Client: The target is a TIGR02301 family protein from Methylobacterium. What chemical problem does its site pose for a minibinder?

Consultant: It mixes greasy side chains with positively charged arginines and lysines, so a binder has to cover nonpolar surface while accommodating charged groups that prefer water. All structures and binding changes discussed here are computed, and none is confirmed by measurement.

Client: The target sequence is: MHHRRNVTTRHAASLWAAAVIVLVAATAQGQEAPDVPAPKRNAAKLAGLVGFVNINCDKLRTDQDRFKSVIRSMGVDPDELDRDALLLQAQSYLAAYQKDVPGSCQKADELFGRSGRIIPGVFLAR

The starting binder, 79 residues long, is: MTKKEFDKFMEELKEQLEELRKKAKGKEISEEQVNLFLYYAGEDMENSPEFKKMSKEQKKETKKAFREQAKEVYKALKQ

Here is the predicted structure of the unmutated complex.
Amino acid sequence: MHHRRNVTTRHAASLWAAAVIVLVAATAQGQEAPDVPAPKRNAAKLAGLVGFVNINCDKLRTDQDRFKSVIRSMGVDPDELDRDALLLQAQSYLAAYQKDVPGSCQKADELFGRSGRIIPGVFLAR
Amino acid sequence: MTKKEFDKFMEELKEQLEELRKKAKGKEISEEQVNLFLYYAGEDMENSPEFKKMSKEQKKETKKAFREQAKEVYKALKQ
Repeated sequence: MHHRRNVTTRHAASLWAAAVIVLVAATAQGQEAPDVPAPKRNAAKLAGLVGFVNINCDKLRTDQDRFKSVIRSMGVDPDELDRDALLLQAQSYLAAYQKDVPGSCQKADELFGRSGRIIPGVFLAR
Repeated sequence: MTKKEFDKFMEELKEQLEELRKKAKGKEISEEQVNLFLYYAGEDMENSPEFKKMSKEQKKETKKAFREQAKEVYKALKQ
């Protein structure tokens, strides 16, 4: 025999479409939200680098008090980095740094390490 | 990136830095804050579509111009 009418899953398709949209929106939101003011965007970049170093750079550790002090000096509340758009932005920068782990670890130390060229002392030798 | 686009970028950068200075409520903005701000501004420029479409020689000249003008911005803020 023959005909199979598979059926009646059109409402199930909208449920799967919603799940796909959620995944795409989460990744797009983390990578495609560059409209924050420059101080907050820069804080998210540094926060993303801190997260990257903690995960990937075995020779470095983060001085958390120094990091938070730098964020405050930029006029940004460090607690803001733990929620909403700034958290997503920091995660997007973390992912970007992971594209070149050895290079990003070397830059983190060069720019923000004990003798860091931009801001010393954010990262310390482990 | 045309010269007009670069000049606009540098002008907006100066405005952003002045806004940061005002939020410091008359305190002198720290050397570290200025260094970080200028470093990330240069990174933003290099990642922009306007910059990426330039030739290698144009990119080199633009980075040089940014570094030179950023020094002048920094000196102006220390006054």

How do they meet?

Consultant: Through the binder's second helix. Its L36, Y39 and Y40 lie against the target, Q33 makes a hydrogen bond, and the acidic E32, E43 and D44 pair with target R66, K45 and R41.

Client: The first trial is F37→H, on that helix. The phenylalanine only grazes target A38 and N42. What happens?

Consultant: Predicted binding is about the same, so the starting design remains the current lead. Histidine grazes the same residues, which suggests that neither ring contributes much in this pose.

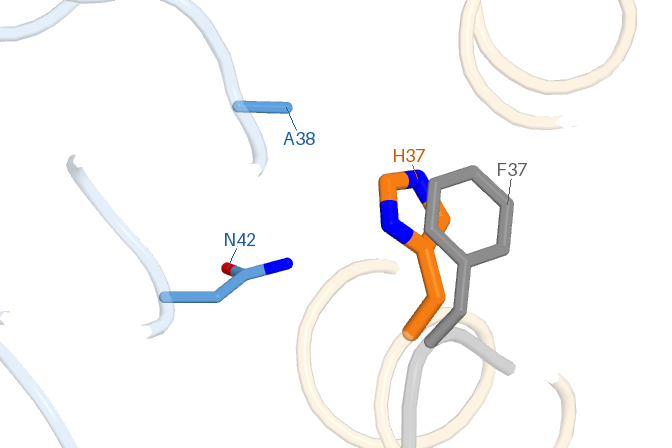
F37→H beside target A38 and N42, with the old side chain gray, the new one orange and target residues blue. Only one of the repeated predictions is pictured each time, with dashes for its possible hydrogen bonds; the text goes by what most predictions agree on, which may be fewer bonds.

Client: What about L36→F? The leucine nestles among target M74, F112, I118 and I119.

Consultant: It ranks worse and is dropped. Phenylalanine reaches target N42 and L46 but leaves I118, the pose shifts, and binder Y40 loses its hydrogen bond to the backbone of target L46. The ring may be too bulky to sit where leucine does.

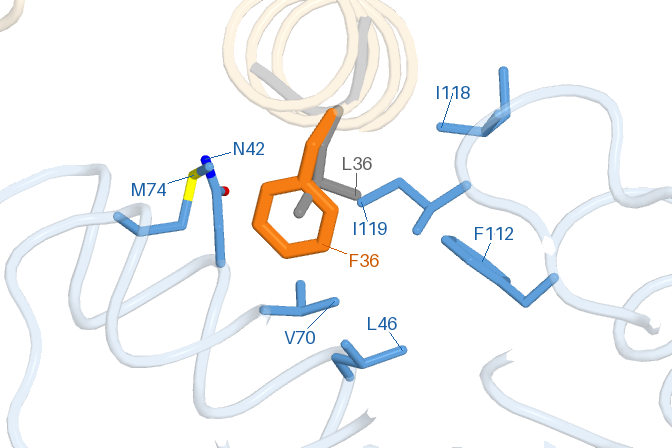
L36→F among target N42, L46, M74, F112, I118 and I119.

Client: And Q16→M + F37→H? Binder Q16, on the first helix, just brushes target A38, while F37 brushes A38 and N42.

Consultant: The pair is predicted to improve binding and becomes the current lead. In a shifted pose, binder M16 rests on target W16, and H37 only skims N42. Binder Q33 now hydrogen-bonds to the backbone of target V70, while binder N35 lies against I118 and bonds to its backbone. Since F37→H alone changes little, the greasier methionine probably matters, although it is never tried without the histidine.

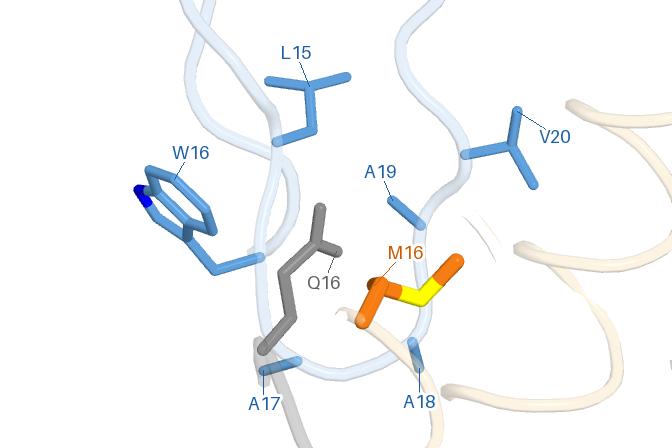
Q16→M near target W16 and its neighbors, with the old binder laid onto the new pose.

Client: How does L36→F fare on this new background, where the leucine still contacts target M74, F112, I118 and I119?

Consultant: Predicted binding is again weaker, and leucine stays. The ring makes the same trade of target I118 for N42 and L46, and binder Q33 moves its hydrogen bond from the backbone of V70 to that of S73. The repeat points to a shape mismatch.

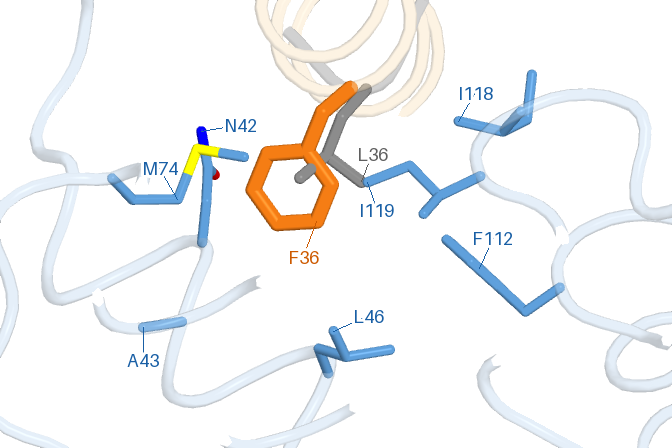
L36→F with target N42, L46, M74, F112, I118 and I119 around it.

Client: Next is Y40→N. The tyrosine lies across target N42 and K45.

Consultant: This ranks far worse and is discarded. Asparagine touches target N42 and hydrogen-bonds to it, but the K45 contact goes, as does binder Q33's bond to V70. A small amide apparently cannot replace the broad surface of an aromatic ring.

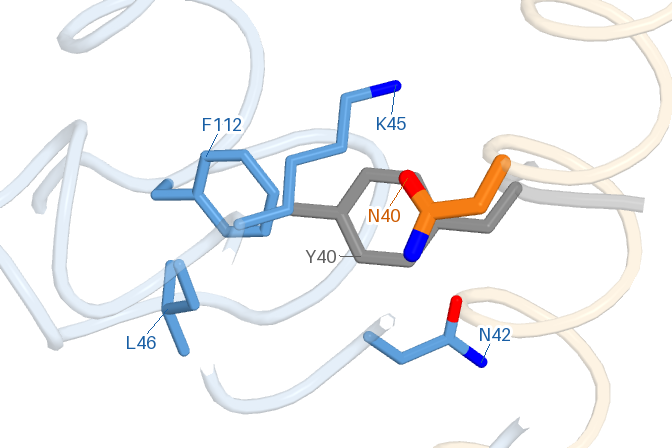
Y40→N beside target N42, K45, L46 and F112.

Client: What of Q33→I? The glutamine bonds to the backbone of target V70 and leans on S73 and M74.

Consultant: It is predicted to stabilize the complex, so it joins Q16→M + F37→H in the current lead. Isoleucine keeps the S73 and M74 contacts without the hydrogen bond. The binder resettles: its M16 leaves target W16 for A38 and P39, its H37 gains P39, and its N35 releases I118. A nonpolar side chain is probably cheaper to bury beside methionine, though the new seating may also contribute.

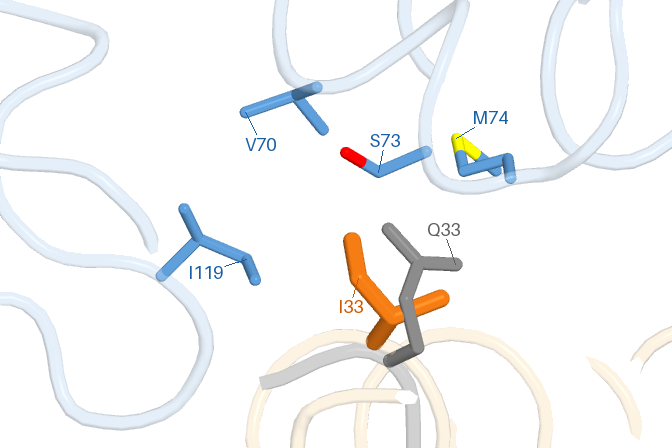
Q33→I next to target V70, S73, M74 and I119.

Client: Then E32→I. The glutamate forms a salt bridge with target R66 and touches I119.

Consultant: The mutation is predicted to impair binding and is not kept. Isoleucine holds on to I119 but cannot pair with the arginine, and binder H37 slips off target M74. The lost charge pair is the likely cost.

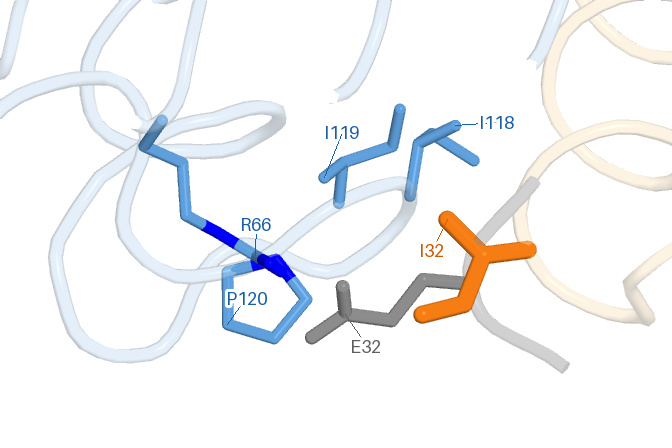
E32→I near target R66, I118, I119 and P120.

Client: How about H37→Y + D44→V? Binder H37 now sits against target P39, N42 and M74, with hydrogen bonds to N42 and the M74 backbone. Binder D44 forms salt bridges with target R41 and K45.

Consultant: Together they rank worse, and neither is carried forward. Tyrosine keeps the packing but not the hydrogen bonds, valine finds no lasting contact, and binder M16 leaves target A38 and P39. Either mutation could be responsible.

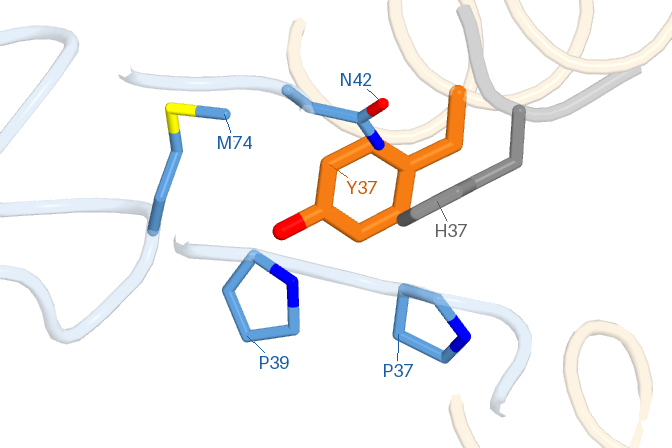
H37→Y by target P39, N42 and M74, with the old binder laid onto the new pose.

Client: V73→I is on the binder's fourth helix, where the valine has no consistent target contact.

Consultant: The ranking hardly moves, and valine stays. Isoleucine makes no lasting contact either, as one might expect of a conservative change off the interface.

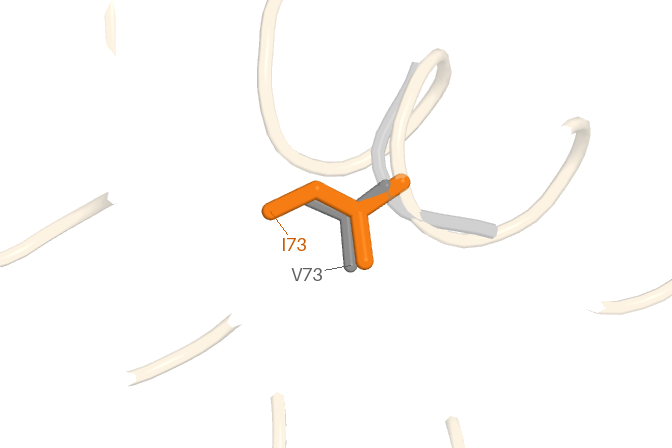
V73→I, with the old binder laid onto the new pose and no target residue close enough to draw.

Client: What about Y40→S + D44→Q? The tyrosine covers target N42 and K45, and the aspartate pairs with R41 and K45.

Consultant: Predicted binding is far weaker, so the current lead stands. No reliable pose emerges from which to read new contacts. Losing the ring would fit the Y40→N result, but the charge disappears too, and their effects cannot be separated.

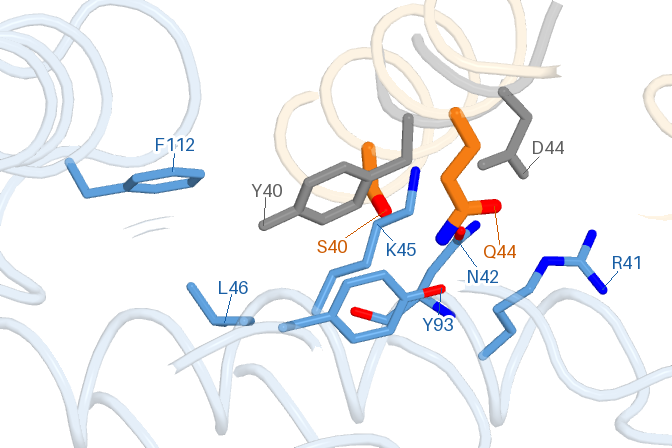
Y40→S + D44→Q laid onto the earlier pose, near target R41, N42, K45 and L46.

Client: And I33→M + Y39→I? Binder I33 meets target S73 and M74, and Y39 rests on target L111.

Consultant: That pair is predicted to destabilize the complex severely and is set aside. The binder cannot be placed with confidence. Both replacements are hydrophobic, so shape may matter beyond greasiness, but it is unclear at which position.

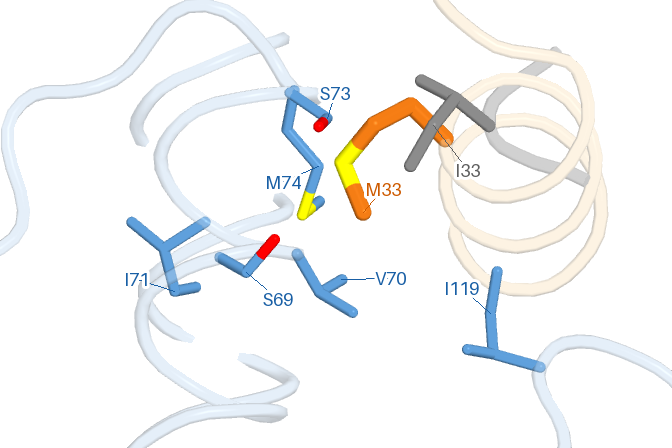
I33→M laid onto the earlier pose, beside target V70, S73, M74 and I119.

Client: E43→Q changes a glutamate that forms a salt bridge with target K45.

Consultant: Predicted binding is essentially unchanged, and glutamate is retained. Glutamine scarcely reaches K45. Binder F9, L13 and M16 gather on target W16, while M16 leaves A38 and P39 and binder H37 leaves M74. Either the bridge is worth little or the new packing offsets its loss.

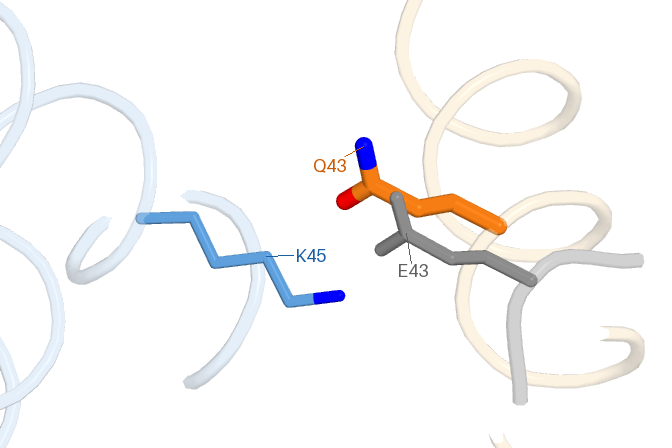
E43→Q beside target K45, with the old binder laid onto the new pose.

Client: What does L36→E do, given the leucine's contacts with target M74, F112, I118 and I119?

Consultant: It ranks far worse and is rejected, with no dependable pose to inspect. Burying a carboxylate among those nonpolar residues would strip away its water without supplying a partner, which is the probable explanation.

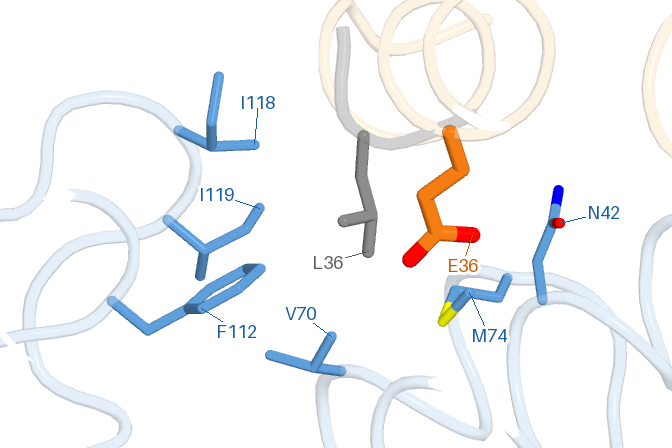
L36→E laid onto the earlier pose, among target M74, F112, I118 and I119.

Client: Next, I33→T + Y39→L. The isoleucine touches target S73 and M74, and the tyrosine touches L111.

Consultant: These are predicted to impair binding, so both are dropped. Threonine hydrogen-bonds to S73 and keeps M74, while leucine contacts I118 instead of L111. Binder N35 regains target I118, but M16 loses A38 and P39. The new hydrogen bonds seem not to repay the altered packing, though neither mutation can be singled out.

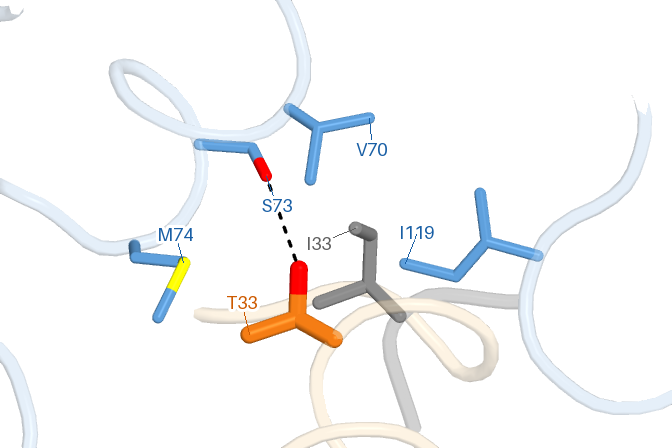
I33→T alongside target V70, S73, M74 and I119.

Client: And D44→Y + N47→S? Binder D44 pairs with target R41 and K45, and N47 lightly brushes target Q31.

Consultant: The variant ranks about level with the current lead and does not replace it. In a different pose, tyrosine only skims target D35 and R41, and serine has no lasting contact. The contacts do not explain why losing the salt bridges costs so little.

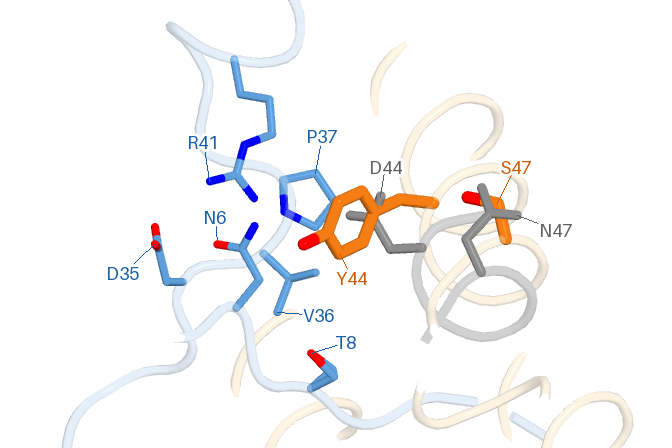
D44→Y + N47→S near target D35, P37 and R41, with the old binder laid onto the new pose.

Client: L20→Q is on the binder's first helix, where the leucine just reaches target S73, M74 and G75.

Consultant: There is no clear change in predicted binding, and leucine stays. Glutamine settles against target P39 and M74 and bonds to the M74 backbone. The cost of taking its amide out of water may cancel that gain.

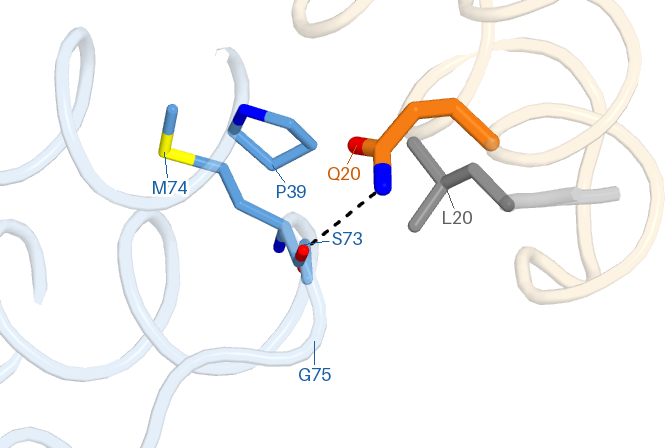
L20→Q near target P39, S73, M74 and G75.

Client: What about the reversal H37→F? The histidine contacts target P39, N42 and M74, hydrogen-bonding to N42 and the M74 backbone.

Consultant: It ranks much the same, so histidine remains. Phenylalanine covers the same residues without hydrogen bonds. Binder N35 gains target I118, M16 loses A38 and P39, and I33 loses M74. The histidine's bonds therefore look dispensable.

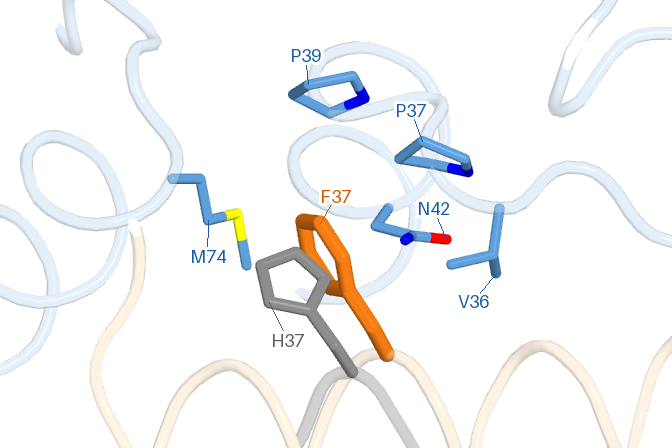
H37→F against target P39, N42 and M74.

Client: And H37→L, starting from those same histidine contacts?

Consultant: Predicted binding is weaker, and the mutation is not adopted. Leucine makes only glancing contact with target N42. The changes elsewhere match those with phenylalanine, suggesting that the difference lies in a flat ring's reach across P39, N42 and M74.

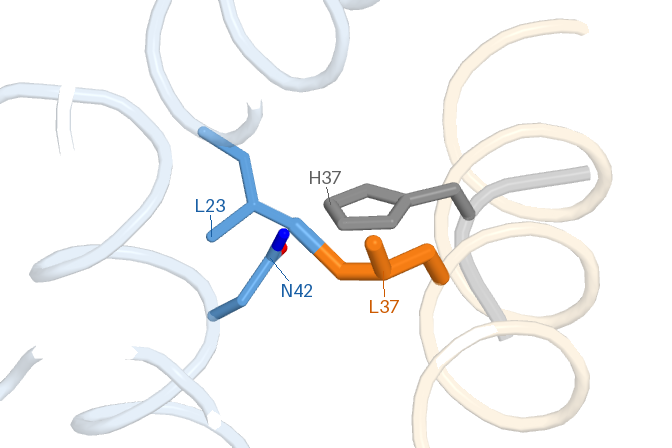
H37→L near target L23 and N42, with the old binder laid onto the new pose.

Client: Which design comes out best overall?

Consultant: The one carrying Q16→M + Q33→I + F37→H. It ranks far better than the start, and its interface is predicted with confidence. Its sequence is: MTKKEFDKFMEELKEMLEELRKKAKGKEISEEIVNLHLYYAGEDMENSPEFKKMSKEQKKETKKAFREQAKEVYKALKQ

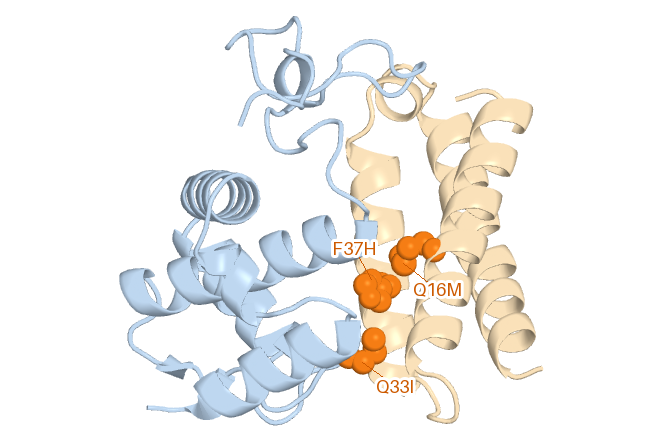
The whole final complex, with the target pale blue, the binder pale orange and the side chains that differ from the start as orange spheres.

Client: So what does this target want from a binder?

Consultant: The predictions favor a helix with fitted hydrophobic side chains flanked by acids. On the binder, that means leucine at 36 for target M74, F112, I118 and I119, tyrosine at 40 across N42 and K45, isoleucine at 33 against S73 and M74, and glutamate at 32 for R66. Histidine or phenylalanine suits position 37, and methionine at 16 appears to help from the neighboring helix. Tyrosine at 39 is prudent to keep, although it changes only in paired trials, while the acids at 43 and 44 look more negotiable.

They disfavor a charge or a bulky ring at 36, a small polar residue at 40, leucine at 37, and trading the acid at 32 for a nonpolar side chain. Avoid giving up close packing just to gain a hydrogen bond.